Engineer: Which surface does this nanobody cover on its target, a MazF-family toxin from a toxin-antitoxin system?

Target sequence: MADFNRYDILVGRVEYADGSGAKNRPAMVIRFDDEIIKVLRITSQYEGKSAAIQQQYFEITDWFKAGLKKPSWIDTVRYYELNKAQIKFTIIGKLSQRDIERFKIFIRERLEQ

Starting nanobody: EVKLVESGGGLVQPGGSLRLSCAASGFTFSNYRMAWYRQTPGKQRDLVADIQNFDSTNYGDSVKGRFTISRDNTKNTVYLQMNSLKPEDTAVYYCTAENIWLSFFTDDYRSWGQGTQVTVSS

Backbone model:
């Protein structure tokens, strides 16, 4: 079984109930245990979102080094639980160290409201 | 201190409906994932439904189309409307509150209610 860590970027086939489709979408690992992986989805579709939604998007500066093919954002509006036994996924990269530090600042701001 | 109190459970016939409530205190809803889980004896807790920022919702496959999660921020209360109930829905239902951003700094990022029993039988 593949091992992974926080900030790893996964791609897998996931069928979402909201009709967003069964697509190979990248996601970033934020927590996990023996059965469940908690992830944030990654999207390249920023400009079509409301200002309120855009404020929840974290821009990945080093998207290419992270294994992504185009400018991308981490969508922090919600997170998802993936069952390890039911999901096939591939690790395609990891957030760069400077983006990890930028993301920690982003998180800190949410906690200090 | 986060405190969660579930209510609304009970005995209902197959095909019936129940509405569960989870009253929350000690925090501001805007930073939290609110969720309902259920557990039958000898099994792990299964996600039933969650609600996150901008009322984004998600449902377990077995309840999709029958259950609806919602919240009322003025009452700090989360609801689970359960329709078309089946014997398989019999379980203790737990409300939970999570601030995932705290999980980067502490394991104490999630709180659970005490649970409310739902029994669906003839």
């Amino acid at each position: 079984m593949a091992d992974f860590n926080r900030y790893d970027i996964l791609v897998g086939r996931v069928e979402y109930a909201d009709g967003s489709g069964a697509k190979n979408r990248p996601a970033m690992v934020i927590r996990f245990d023996d059965e469940i992986i908690k992830v944030l989805r990654i999207t390249s579709q920023y400009e079509g979102k409301s200002a309120a939604i855009q404020q929840q998007y974290f821009e990945i500066t080093d998207w290419f080094k992270a294994g992504l093919k185009k400018p991308s954002w981490i969508d922090t509006v919600r997170y998802y639980e993936l069952n390890k036994a039911q999901i096939k996924f591939t690790i395609i990269g990891k957030l760069s160290q400077r983006d990890i530090e930028r993301f920690k600042i982003f998180i800190r701001e949410r906690l200090e409201q | 201190e986060v405190k969660l109190v579930e209510s609304g459970g009970g005995l209902v016939q197959p095909g019936g409906s129940l509405r569960l409530s989870c009253a929350a205190s000690g925090f501001t809803f805007s930073n939290y994932r609110m969720a309902w889980y259920r557990q039958t004896p000898g099994k792990q807790r299964d996600l039933v439904a969650d609600i996150q920022n901008f009322d984004s919702t998600n449902y377990g496959d077995s309840v999709k189309g029958r259950f609806t999660i919602s919240r009322d921020n003025t009452k700090n209360t989360v609801y689970l409307q359960m329709n078309s109930l089946k014997p398989e829905d019999t379980a203790v239902y737990y409300c939970t509150a999570e601030n995932i951003w705290l999980s980067f700094f502490t394991d104490d990022y999630r709180s659970w209610g005490q649970g409310t029993q739902v029994t669906v039988s003839s």

Analyst: It covers a loop from target Thr76 to Tyr79, strands carrying Arg31 and Lys38, and hydrophobic helical patches around Ile53 and Ile107. All structures and binding effects here are computed, not measured. Numbering runs sequentially along each chain, without an antibody scheme.

Engineer: Binder Glu98 in CDR3 forms a salt bridge with target Lys38 and a hydrogen bond to Tyr79, near the like-charged Glu81. What is the expected outcome of E98Y?

Analyst: Probably greatly diminished binding. No reliable pose emerges, so I can only infer that a bulky ring fits this polar site poorly. Glu98 stays.

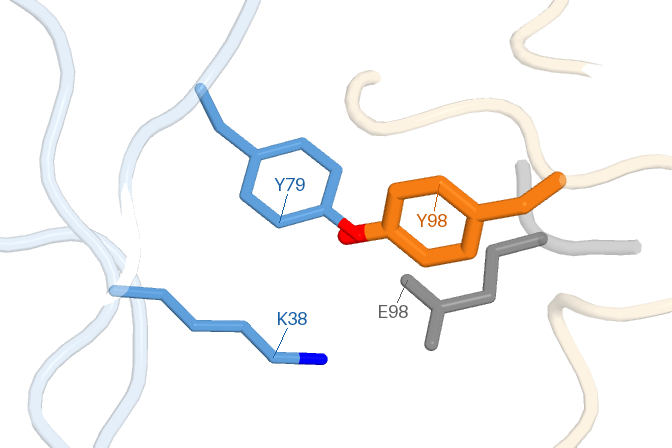
E98Y beside target Lys38 and Tyr79, with the old side chain gray, the new one orange and target residues blue. Only one of the repeated predictions is pictured each time, with dashes for its possible hydrogen bonds; the discussion ignores those that don't recur across predictions.

Engineer: Phe105 in CDR3 rests against target Ile107, Arg108 and Leu111. Is the F105P mutant a stronger binder?

Analyst: No, it is predicted to be weaker, and is dropped. Proline only grazes target Arg6 and Ile107, and framework hydrogen bonds to target Glu35 and Glu81 disappear. It probably covers less surface and constrains the loop.

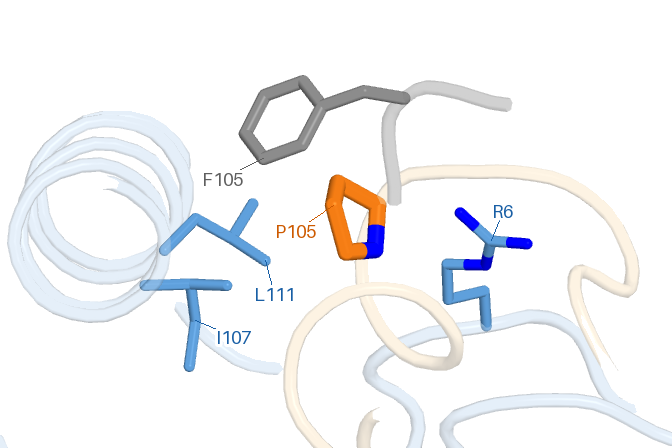
F105P with target Arg6, Ile107 and Leu111, the old binder laid onto the new pose.

Engineer: In CDR2, Asn53 touches target Val77 and hydrogen-bonds to its backbone, while Asn58 brushes target Arg78. In CDR3, Phe104 contacts target Arg6, Tyr7, Ile30, Phe103 and Ile107, while binder Thr106 has no lasting partner. Say what N53L, N58A, F104L and T106S together do to the interaction.

Analyst: They tighten it in the prediction, making this the best design so far. Leu53 meets target Gln56 and Val77, Ala58 meets target Asp18, Leu104 keeps only target Ile107, and Ser106 skims target Arg31. Binder Arg110 gains a salt bridge to target Glu81. New CDR2 packing may help, but no single change can be credited.

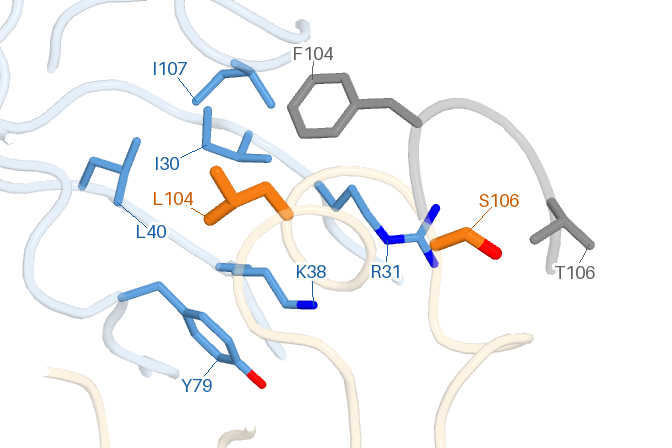
F104L and T106S with target Ile30, Arg31, Lys38, Leu40, Tyr79 and Ile107, the old binder laid onto the new pose.

Engineer: Ile100 in CDR3 now lacks a stable target contact. What is the impact of I100L on binding strength?

Analyst: Predicted strength is about the same, so Ile100 stays. Leucine reaches target Leu40, Thr76, Tyr79 and Ile107, a largely nonpolar patch. The contacts don't explain why this brings no gain.

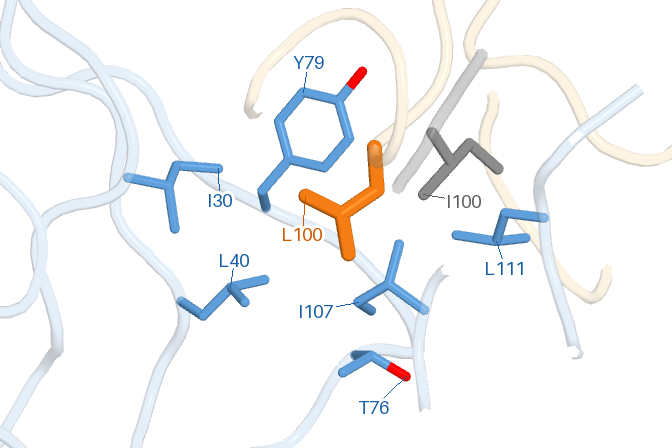
I100L with target Ile30, Leu40, Thr76, Tyr79, Ile107 and Leu111, the old binder laid onto the new pose.

Engineer: Thr57 in CDR2 just brushes target Arg78. Is T57R a favorable change?

Analyst: It is predicted to be neutral, and isn't kept. Arginine makes only glancing contact with target Asp18 and Arg78, suggesting a peripheral position.

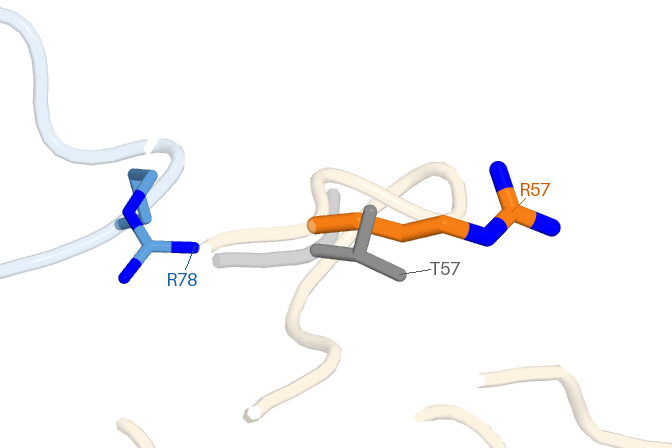
T57R beside target Arg78.

Engineer: Asp107 in CDR3 forms a salt bridge with target Arg31. What outcome is expected from D107N?

Analyst: Probably unchanged binding, so Asp107 remains. Asparagine lies against target Arg31 and hydrogen-bonds to it, which may compensate for the lost charge pair.

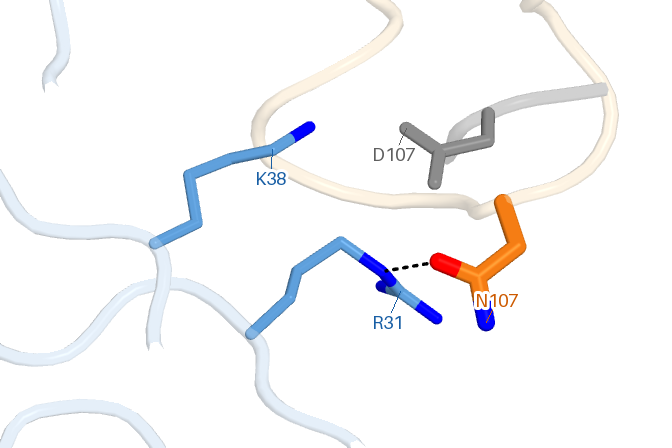
D107N beside target Arg31 and Lys38.

Engineer: In CDR2, Phe54 covers target Ala52, Ile53, Gln56 and Val77, the backbone of binder Ser56 hydrogen-bonds to target Arg78, and Ala58 touches target Asp18. Phe105 in CDR3 contacts target Ile107. Is a mutant with F54T, S56A, A58H and F105N stronger?

Analyst: No, it is predicted to be far weaker, and is discarded. There is no dependable pose to inspect. Replacing two aromatic rings with small polar groups may cost hydrophobic contact, but the four effects can't be separated.

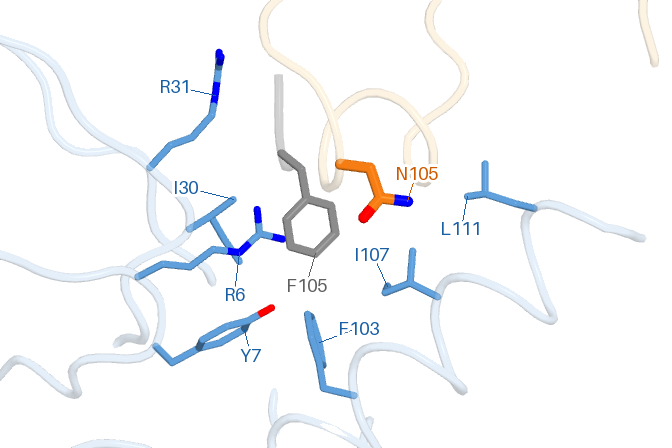
F105N with target Arg6, Tyr7, Ile30, Arg31, Phe103, Ile107 and Leu111.

Engineer: Arg33 in CDR1 lies against target Tyr79 and hydrogen-bonds to it. Gln52 in CDR2 touches target Arg78 and bonds to the Tyr79 backbone. Binder Phe54 and Phe105 sit as just described. What do R33F, Q52K, F54L and F105T do to the interaction?

Analyst: Nothing notable; the modelled interaction holds, and the mutant isn't kept. In a shifted pose, Phe33 meets target Val77 and Tyr79, and Lys52 meets target Tyr79 and the like-charged Arg78. Leu54 touches target Ala52 and Ile53, while binder Thr105 has no lasting contact. Gains and losses may cancel.

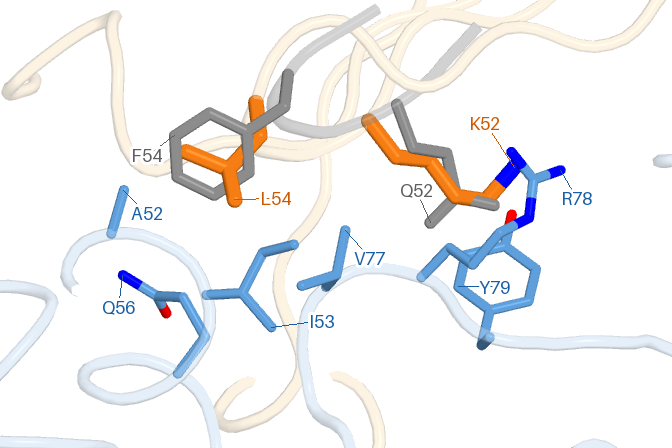
F54L and Q52K with target Ala52, Ile53, Gln56, Val77, Arg78 and Tyr79.

Engineer: Binder Phe54 still spans target Ala52, Ile53, Gln56 and Val77, then. Identify the impact of F54L alone.

Analyst: Predicted binding strength increases, giving a new best design so far. Leucine keeps only target Ala52 and Ile53, but binder Leu53 gains a backbone-to-backbone hydrogen bond with target Val77, and binder Ser56 adds a bond to target Arg78. A smaller hydrophobic group probably lets CDR2 settle against the target loop.

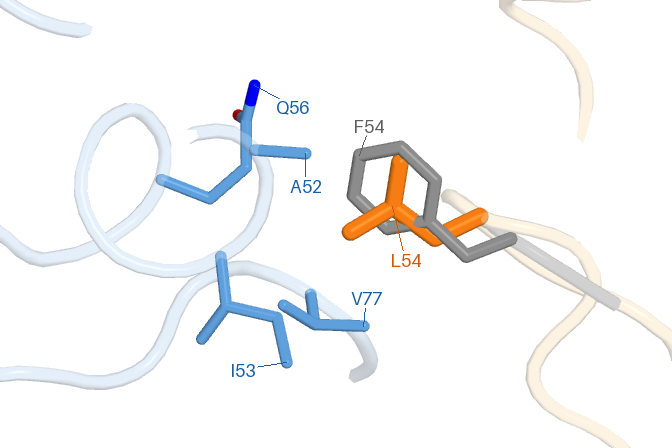
F54L with target Ala52, Ile53, Gln56 and Val77.

Engineer: Binder Arg110 in CDR3 forms a salt bridge with target Glu81 and a hydrogen bond to Tyr79, but sits near the positive Lys38. Is R110D favorable?

Analyst: No, it is computed to be unfavorable, so arginine stays. Aspartate finds no stable partner, and the binder also loses the Leu53 backbone bond and the Asp107 salt bridge. It may be too short to reach target Lys38 and be repelled by Glu81.

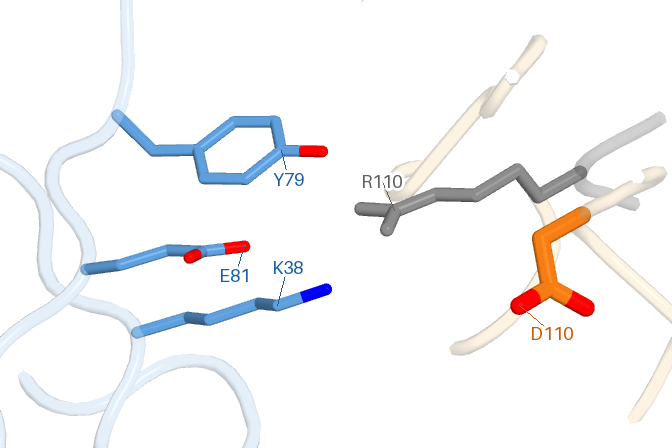
R110D with target Lys38, Tyr79 and Glu81.

Engineer: Binder Gln52 rests on target Arg78 and hydrogen-bonds to the Tyr79 backbone. What is the expected outcome of Q52M?

Analyst: Probably unchanged binding, and the best design so far stands. Methionine lies along target Arg78 and Tyr79, apparently trading a hydrogen bond for packing of similar value.

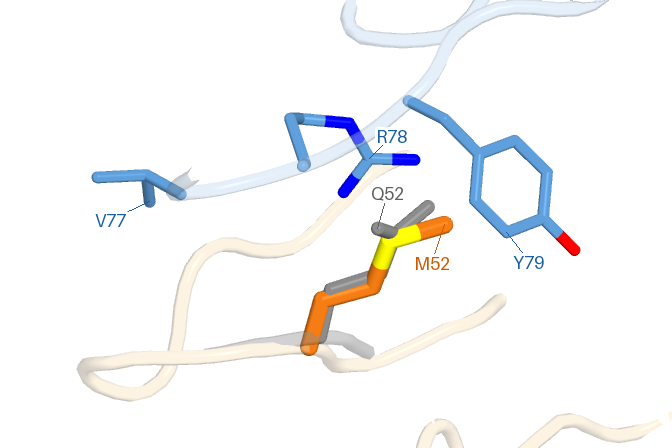
Q52M with target Val77, Arg78 and Tyr79.

Engineer: Binder Arg33 and Gln52 still hold target Tyr79 and Arg78. Leu54 touches target Ala52 and Ile53, and Thr57 grazes target Asp18 and Arg78. Do R33Y, Q52Y, L54Y and T57K make a stronger binder?

Analyst: No, a much weaker one by prediction, and it is set aside. Its placement on the target is uncertain. Three tyrosines could crowd the interface, though no one change can be blamed.

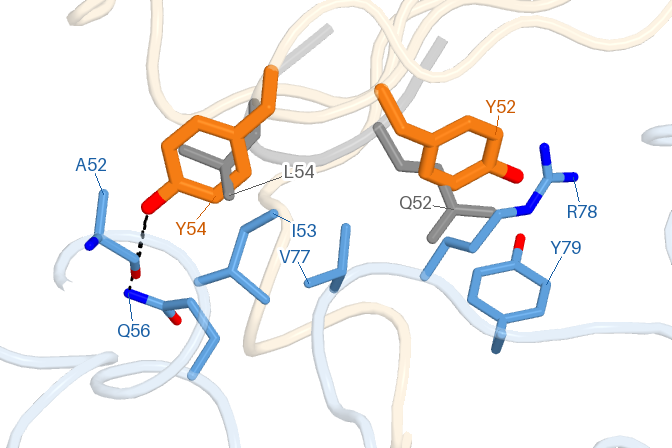
L54Y and Q52Y with target Ala52, Ile53, Gln56, Val77, Arg78 and Tyr79.

Engineer: Binder Arg33 offers target Tyr79 both packing and a hydrogen bond. Say what R33L does to the interaction.

Analyst: It loosens the modelled interaction and isn't adopted. Leucine still touches target Tyr79, but offers neither a hydrogen bond nor a flat face for the ring, which may explain the loss.

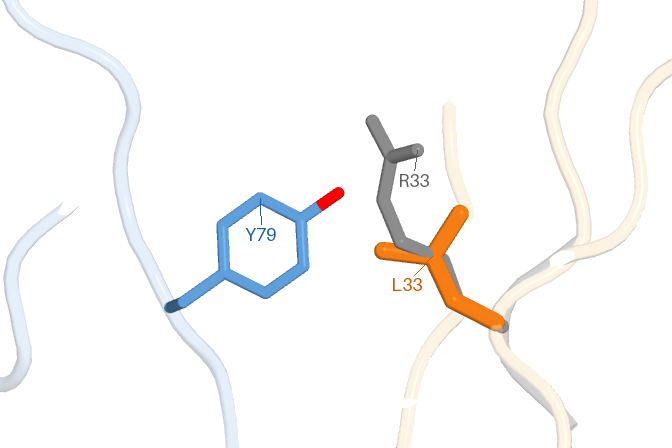
R33L beside target Tyr79.

Engineer: With binder Arg33 on target Tyr79, Gln52 on target Arg78 and the Tyr79 backbone, and binder Ile100 without a regular partner, how do R33F, Q52M and I100L affect binding strength?

Analyst: Computed strength increases, and all three enter the best design so far. Phe33 meets target Tyr79, Met52 lies along target Arg78 and Tyr79, and Leu100 reaches target Leu40, Thr76 and Ile107. Binder Asn31 also gains a hydrogen bond to the backbone of target Arg110. Q52M and I100L are each neutral separately, and R33F is never tried alone, so the gain could reflect aromatic packing or the combination.

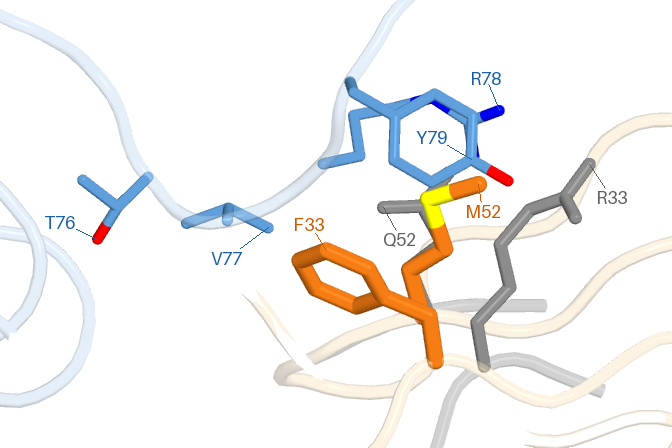
Q52M and R33F with target Thr76, Val77, Arg78 and Tyr79.

Engineer: Ser103 in CDR3 hydrogen-bonds to target Lys38 and, through its backbone, to target Arg31. Is S103I a favorable change?

Analyst: Yes, it is predicted to be favorable, and it carries forward. Isoleucine keeps the backbone bond and nestles against target Ile30, Arg31 and Tyr79. That added nonpolar contact seems to outweigh losing the serine's bond and the salt bridges of binder Glu98 and Arg110.

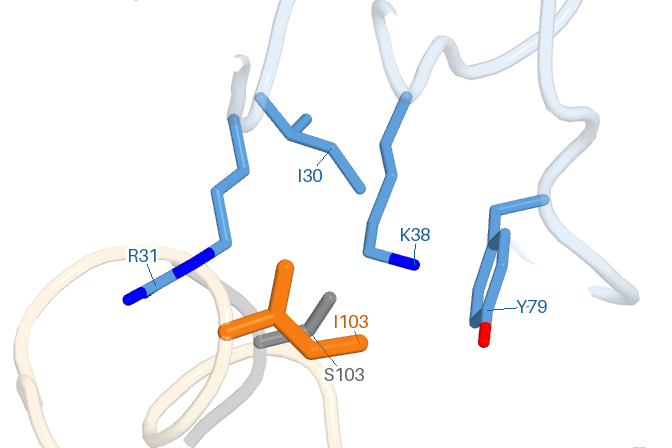
S103I with target Ile30, Arg31, Lys38 and Tyr79.

Engineer: Ala58 in CDR2 now touches target Ala17. What should we expect from A58K?

Analyst: Probably unchanged binding, so alanine stays. Lysine keeps that contact but brings positive charge near target Arg78. The site may be exposed enough to tolerate it.

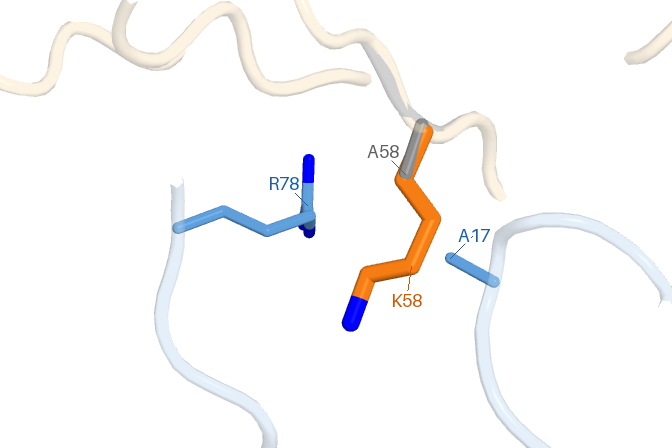
A58K with target Ala17 and Arg78.

Engineer: Thr28 in CDR1 skims target Leu111 and Gln113, Met52 in CDR2 lies on target Arg78 and Tyr79, and Phe105 in CDR3 now contacts target Arg6 and Lys104. Is the mutant with T28L, M52E and F105E stronger?

Analyst: No, it is predicted to be far weaker, and is dropped. Leu28 meets target Leu111 and Glu112. Glu52 forms a salt bridge with target Arg78 and bonds to the Tyr79 backbone, while Glu105 pairs with target Lys104. These contacts don't explain the loss, though stripping water from two carboxylates may cost more than the pairs repay.

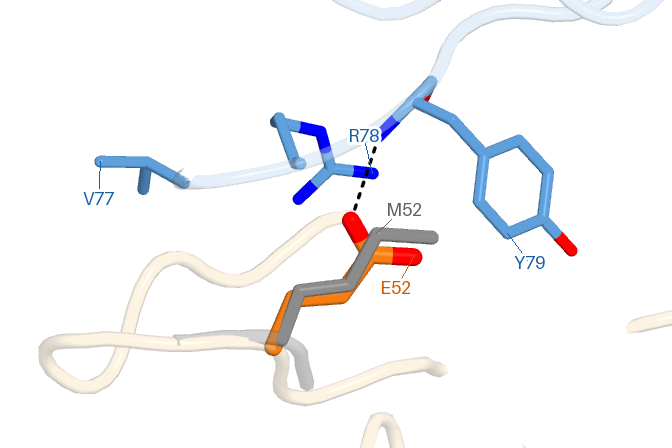
M52E with target Val77, Arg78 and Tyr79.

Engineer: Which design is best overall?

Analyst: The one carrying R33F, Q52M, N53L, F54L, N58A, I100L, S103I, F104L and T106S. It is predicted to bind far better than the starting nanobody, with a confidently modelled interface.

Final sequence: EVKLVESGGGLVQPGGSLRLSCAASGFTFSNYFMAWYRQTPGKQRDLVADIMLLDSTAYGDSVKGRFTISRDNTKNTVYLQMNSLKPEDTAVYYCTAENLWLILFSDDYRSWGQGTQVTVSS

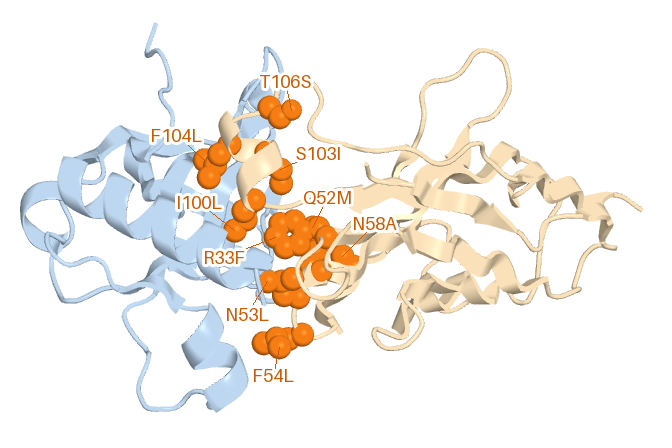
The final complex, with the target pale blue, the binder pale orange and side chains that differ from the start as orange spheres.

Engineer: What does this target want from a binder?

Analyst: The predictions favor fitted hydrophobic side chains supported by backbone hydrogen bonds. Binder Phe33, Met52 and Leu53 cover the target loop from Val77 to Tyr79, while binder Asp50, Ser56 and Glu98 supply its polar partners. In CDR3, Leu100 and Trp101 cover the patch around target Ile107. The clearest individual preferences are leucine over phenylalanine at binder position 54, and isoleucine over serine at 103.

They disfavor tyrosine at binder position 98, leucine at 33, proline at 105 and aspartate at 110. No mutant that replaces Phe105 improves predicted binding, and combinations adding several tyrosines or glutamates fare much worse. Extra contacts or salt bridges alone are no assurance of a predicted gain.